# Mutational analysis of a minibinder against PTS transporter subunit EIIB

The target is the bacterial PTS transporter subunit EIIB.

Target sequence: MTELARTIVAGVGGADNIVSLMHCATRLRFKLKDESKAQAEVLKKTPGIIRVVESGGQFQVVIGNHVADV

Starting minibinder sequence: MPPSSEPVTLEDVTKTAVAYMAVLMELRGIPGGGEVLAEKGAEFRKAAEEIIKTMPRAEADRRLNEAMDEKAEKYLAKLQ

Backbone model:
């Protein structure tokens, strides 16, 4: 889990780029200083992240498991 | 595809809570905590299971959010 957290922080442009962090039940919601520093494509491919949403002035990372092997 | 909500599973909610706590640690410059995060995640999972089991999904989301904030605040306050 700590490696996922480091990946997320790096993917949103680093700790210095984060104004605030909030959450929903399955989403982390970041308010960023510079959204152009966020690496949404990298985060979308990260295991443990279902999707990335940019909405309402927030950068949202949806957390979840990938479906088990089919 | 429209945001048909994916099912909120106990495992996904637990992973979100642990990820939230871990990111907060990174932002506060608090190192480590992998084993402690796993333990706190298990505690949250038990609370979340009761919430999901006893409440409609929409109400469960609100209660889960409150539980995540409460657990994270207590955990981080203890580390400081």

All structures and effects on binding described here are computational predictions, not laboratory measurements.

## 1. E11W and L64T

In the starting design, the first parent, E11 on helix 1 hydrogen-bonds to target N65, and L64 on helix 3 grazes target A25. The double mutant is a far poorer predicted binder and is discarded. It cannot be placed reliably on the target. Losing the hydrogen bond to a bulky indole may contribute, but the two mutations cannot be judged separately.

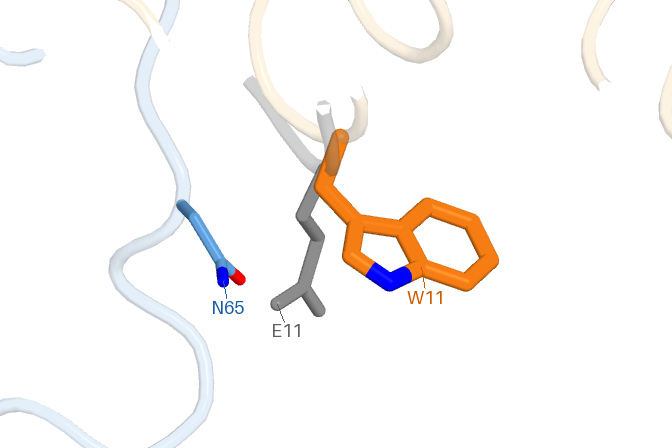
E11W beside target N65, with the old side chain in gray, the new one in orange and the target in blue. Each close-up shows one of several predicted models, with close polar atoms joined by dashes; the description keeps to bonds found in a majority of the models.

## 2. D12N and K46A

Binder D12, on helix 1, rests against target G64 and hydrogen-bonds to the backbone of target N65, while K46 on helix 2 has no lasting target contact. The variant outperforms the parent in silico and replaces it. N12 keeps both contacts, and binder E6 gains a salt bridge to target R27 and packing against target V62. A neutral amide may suit this backbone site better than a carboxylate, although either mutation could be responsible.

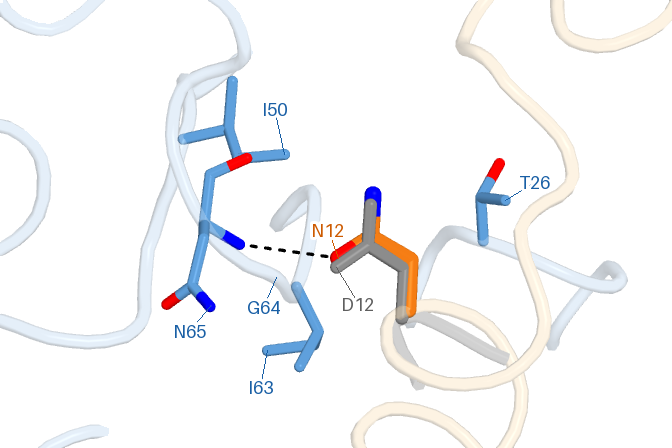
D12N with target T26, I50, I63, G64 and N65.

## 3. E26I

On helix 1, binder E26 lies against target R6 and V9 and forms a salt bridge with the arginine. With isoleucine there, the design underperforms in silico and is dropped. The binder shifts, I26 finds no stable partner, and binder A19 and L27 lose contact with target I63 and V9, respectively. The salt bridge probably helps position this parent.

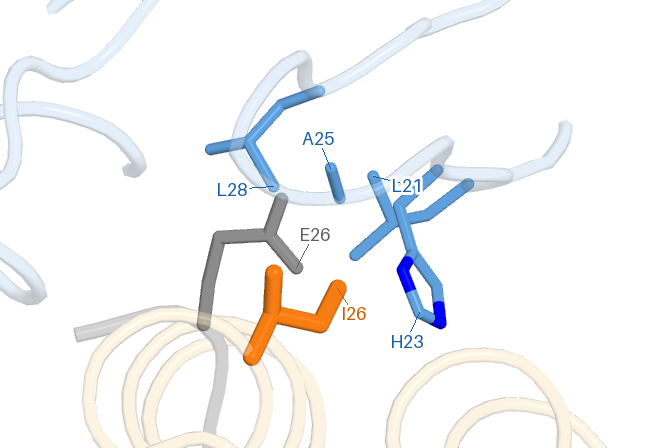
E26I with target L21, H23, A25 and L28, the parent overlaid on the variant's pose.

## 4. V18W

Tryptophan replaces V18, a helix 1 residue that touches target M1. The result is a much poorer predicted binder, so valine stays. No reliable complex emerges, which may mean that the space beside the target's N-terminus cannot accommodate a large ring.

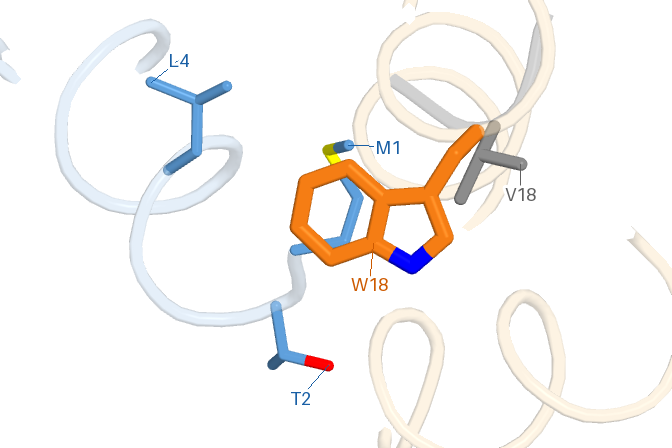
V18W overlaid on the parent's pose, with target M1, T2 and L4.

## 5. V13W

Binder V13, also on helix 1, sits against target A25. Its tryptophan variant underperforms the parent by a wide margin in silico and is set aside. Its placement is too uncertain to assign contacts. A plausible reading is that the helix approaches target A25 too closely to admit an indole.

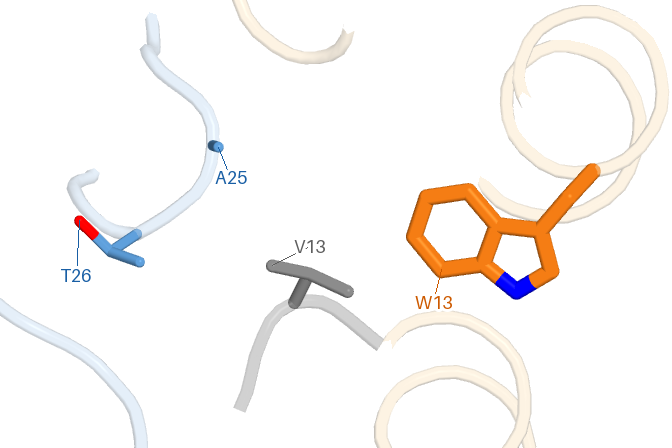
V13W overlaid on the parent's pose, with target A25 and T26.

## 6. E26R

This mutation reverses the charge of binder E26, which pairs with target R6 and touches target V9. Predicted binding is far poorer, and the parent stands. The binder moves, R26 makes no persistent contact, and binder T16 parts from target R27. Repulsion from target R6 could explain why arginine costs more than isoleucine does.

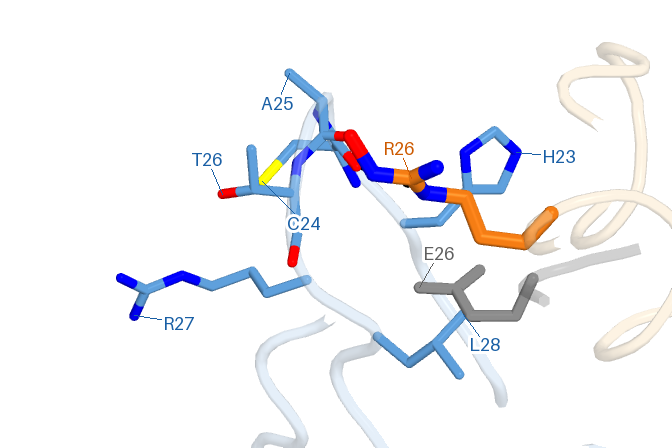
E26R with target residues H23 to L28, the parent overlaid on the variant's pose.

## 7. M1N

The binder's own M1, at the tip of its N-terminal loop, only brushes target R29. Asparagine gives a better predicted binder, which becomes the parent. N1 has no consistent target contact, so the contacts leave this gain unexplained.

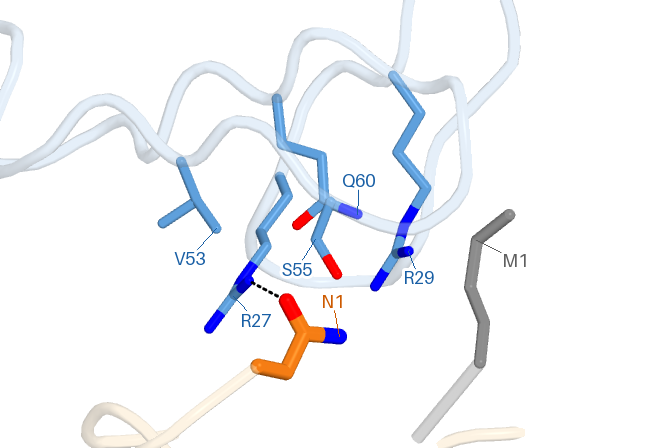
M1N with target R27, R29, V53, S55 and Q60, the parent overlaid on the variant's pose.

## 8. N1S and V18K

Binder N1 has no settled partner, whereas V18 meets target M1. In silico, the double mutant greatly underperforms the parent, and neither mutation is kept. As with V18W, no dependable pose is found. This suggests that position 18 needs a compact nonpolar side chain, though a contribution from N1S cannot be excluded.

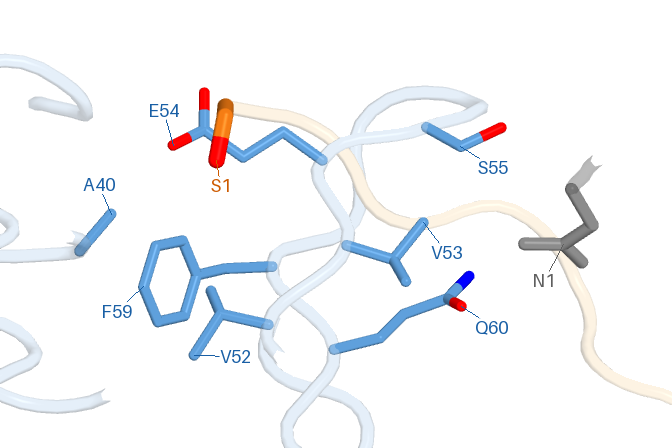
N1S overlaid on the parent's pose, with target residues including V52, V53, E54 and S55.

## 9. V8L

V8, in the binder's N-terminal loop, makes glancing contact with target T26. The leucine variant outperforms the parent in silico and is carried forward. L8 touches target A25 and T26 only lightly, but the loop gains hydrogen bonds, from binder N1 to the backbone of target H23, from the binder P2 backbone to target R29, and from binder S4 to target T26. The longer side chain may act indirectly, by settling the loop against the target.

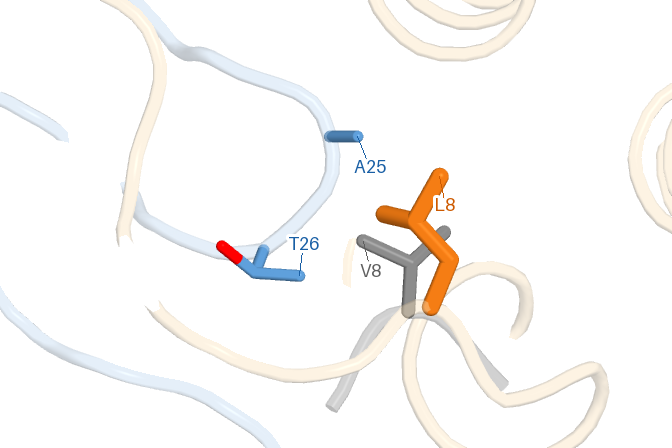
V8L with target A25 and T26.

## 10. K15M

On helix 1, binder K15 hydrogen-bonds to target N65. Substituting methionine yields a better predicted binder and the next parent. M15 nestles against target I63, G64 and N65, while binder N1 loses its bond to target H23. Methionine is flexible like lysine but has no charge to bury, and its broader packing apparently outweighs the lost hydrogen bonds.

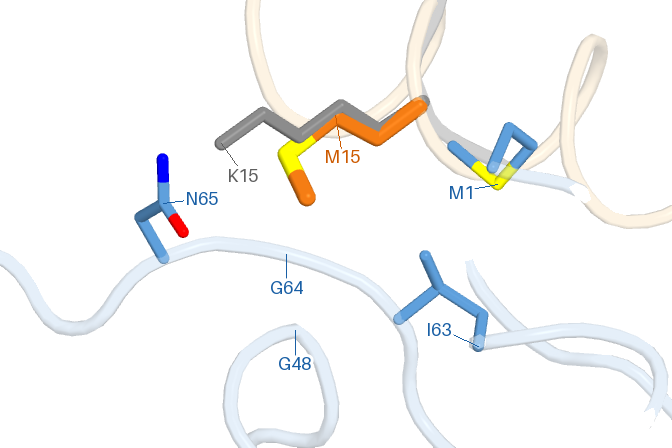
K15M with target M1, G48, I63, G64 and N65.

## 11. E6F

Binder loop residue E6 forms salt bridges with target R27 and R51, hydrogen-bonds to target T26 and lies against target T26 and V62. The phenylalanine variant underperforms in silico and is not retained. Its ring contacts target I50 and V62, but the polar interactions are gone. Nonpolar packing seems an inadequate substitute for a carboxylate beside these arginines.

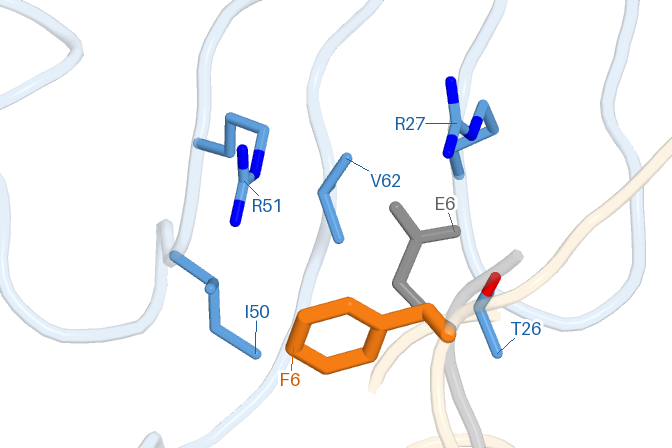
E6F with target T26, R27, I50, R51 and V62.

## 12. T16Y

T16, in the binder's helix 1, fits against target A25, T26, R27 and I63. Tyrosine makes the design a far poorer predicted binder, so threonine remains. Y16 hydrogen-bonds to target H23 and the A25 backbone and touches target H23, A25, T26, L28 and I63. Binder M15 and V23 also reach target M1 and V9, respectively. However, binder E6 loses its hold on target T26, and binder L27 leaves target V9. The large ring may disturb the surrounding fit, so new contacts need not mean a better design.

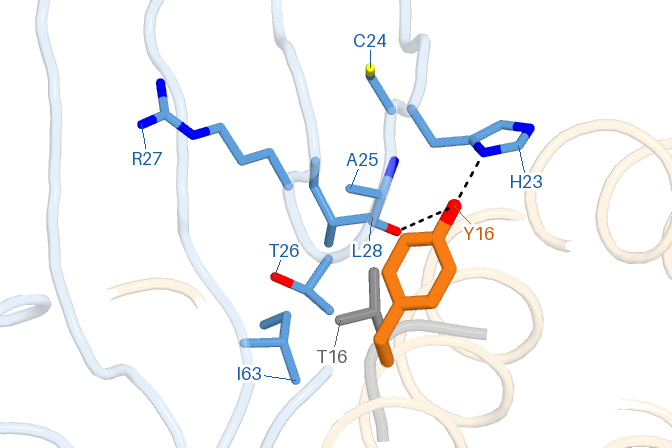
T16Y with target residues H23 to L28 and I63.

## 13. Y20F

This mutation removes the hydroxyl from Y20, a helix 1 residue lying across target L21, H23 and L28. The variant is about level with the parent in silico, and Y20 is kept. F20 touches the same residues, while binder N1 regains its bond to the target H23 backbone and binder L37 loses contact with target M1. The ring thus appears to matter more than its hydroxyl.

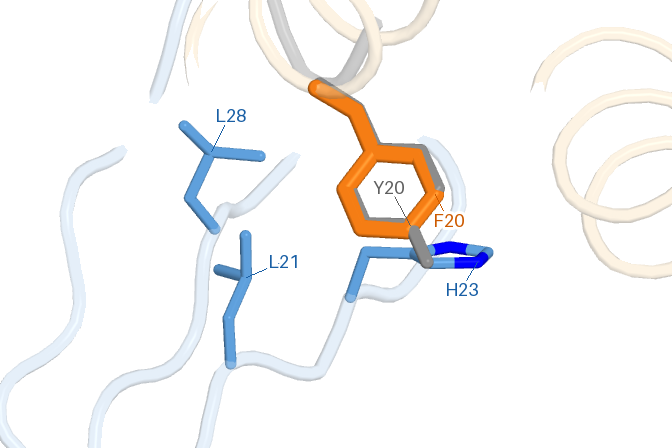
Y20F with target L21, H23 and L28.

## 14. E26I and Y75L

Binder E26 still pairs with target R6 and touches target V9, and Y75 on helix 3 has no regular target contact. Together the mutations produce a better predicted binder, and both enter the parent. I26 now packs against target A5, R6 and V9, whereas L75 stays out of the interface. Binder M15 gains target M1, binder V23 exchanges target F30 for V9, binder L27 exchanges target V9 for L21, and binder L37 loses target M1.

Isoleucine plausibly suits the nonpolar face of this target helix, yet alone it underperforms in trial 3. Y75L or the intervening mutations may allow a fit that no longer needs the salt bridge, so the gain cannot be assigned to E26I itself.

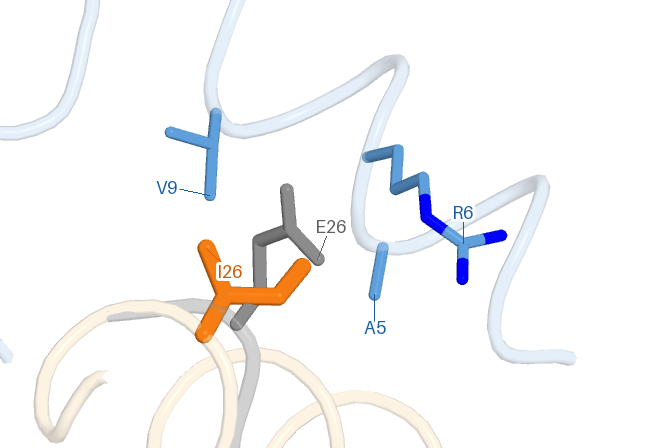
E26I with target A5, R6 and V9.

## 15. E6T and N12H

Binder E6 engages target T26, R27, R51 and V62, while binder N12 touches target G64 and bonds to the target N65 backbone. This pair of mutations underperforms in silico and is discarded. T6 still touches target T26 and V62, and H12 target G64, but the salt bridges and hydrogen bonds at these positions disappear. The result agrees with trial 11 on the likely value of a negative charge at position 6, although N12H may share the cost.

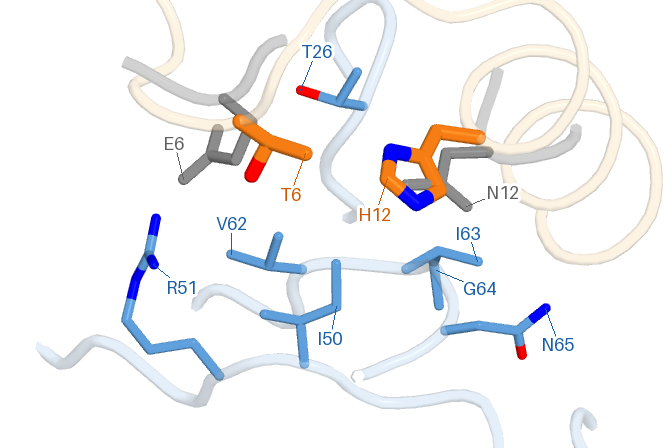
E6T and N12H with target residues including T26, R51, V62, G64 and N65.

## 16. E35D

Binder E35, on helix 2, makes no sustained contact with the target. Shortening it to aspartate leaves predicted binding essentially unchanged, and the parent is retained. D35 likewise has no partner, and binder N1 loses contact with target R29. A conservative mutation outside the interface probably has little to disturb.

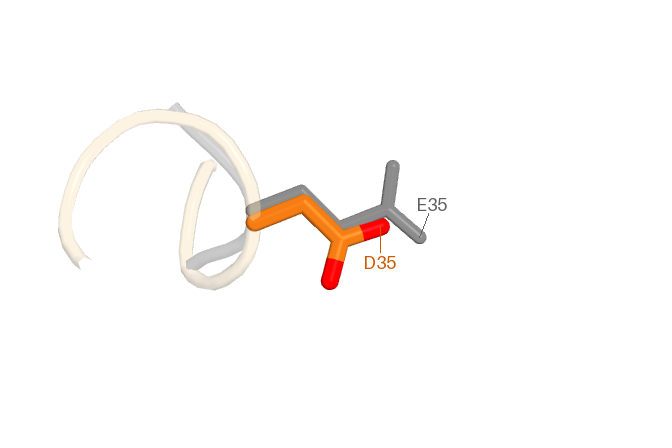
Close-up of E35D on the binder.

## The final design and the target's preferences

The best design is the variant from trial 14, which carries M1N, V8L, D12N, K15M, E26I, K46A and Y75L. It is a far better predicted binder than the start, and its interface is modelled with confidence.

Final sequence: NPPSSEPLTLENVTMTAVAYMAVLMILRGIPGGGEVLAEKGAEFRAAAEEIIKTMPRAEADRRLNEAMDEKAEKLLAKLQ

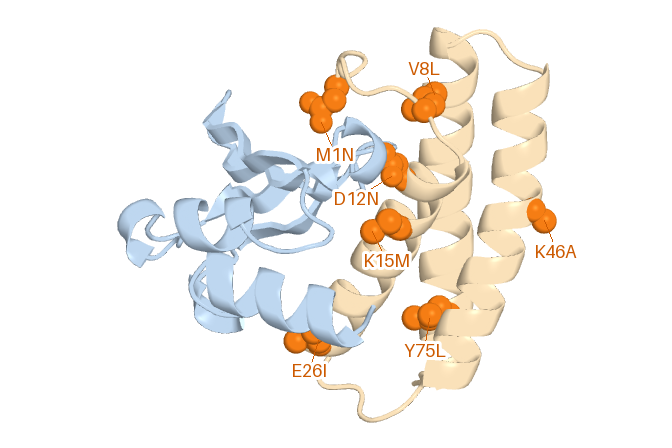
The final complex, with the target in pale blue, the binder in pale orange and side chains that differ from the start as orange spheres.

The predictions favor a largely nonpolar face on binder helix 1. Methionine suits position 15, over target M1 and I63 to N65, and either tyrosine or phenylalanine serves at position 20, over target L21, H23 and L28. Binder V23, L24, I26 and L27 cover the patch around target A5, V9, A15, I18 and L21, although isoleucine at 26 is favored only in the later design, alongside Y75L.

Polar contacts flank this face. The models favor glutamate at binder position 6, beside target R27 and R51, in a loop that also carries N1 and L8. They retain hydrogen bonds from binder E11 and N12 to target N65. On helix 3, binder N65, M68 and D69 gather around target H23, but no trial tests them.

The predictions disfavor removing the charge at binder position 6, placing arginine at 26 opposite target R6, and possibly placing lysine at 18. At positions 13, 16 and 18, they strongly favor the compact valine, threonine and valine over large aromatic side chains.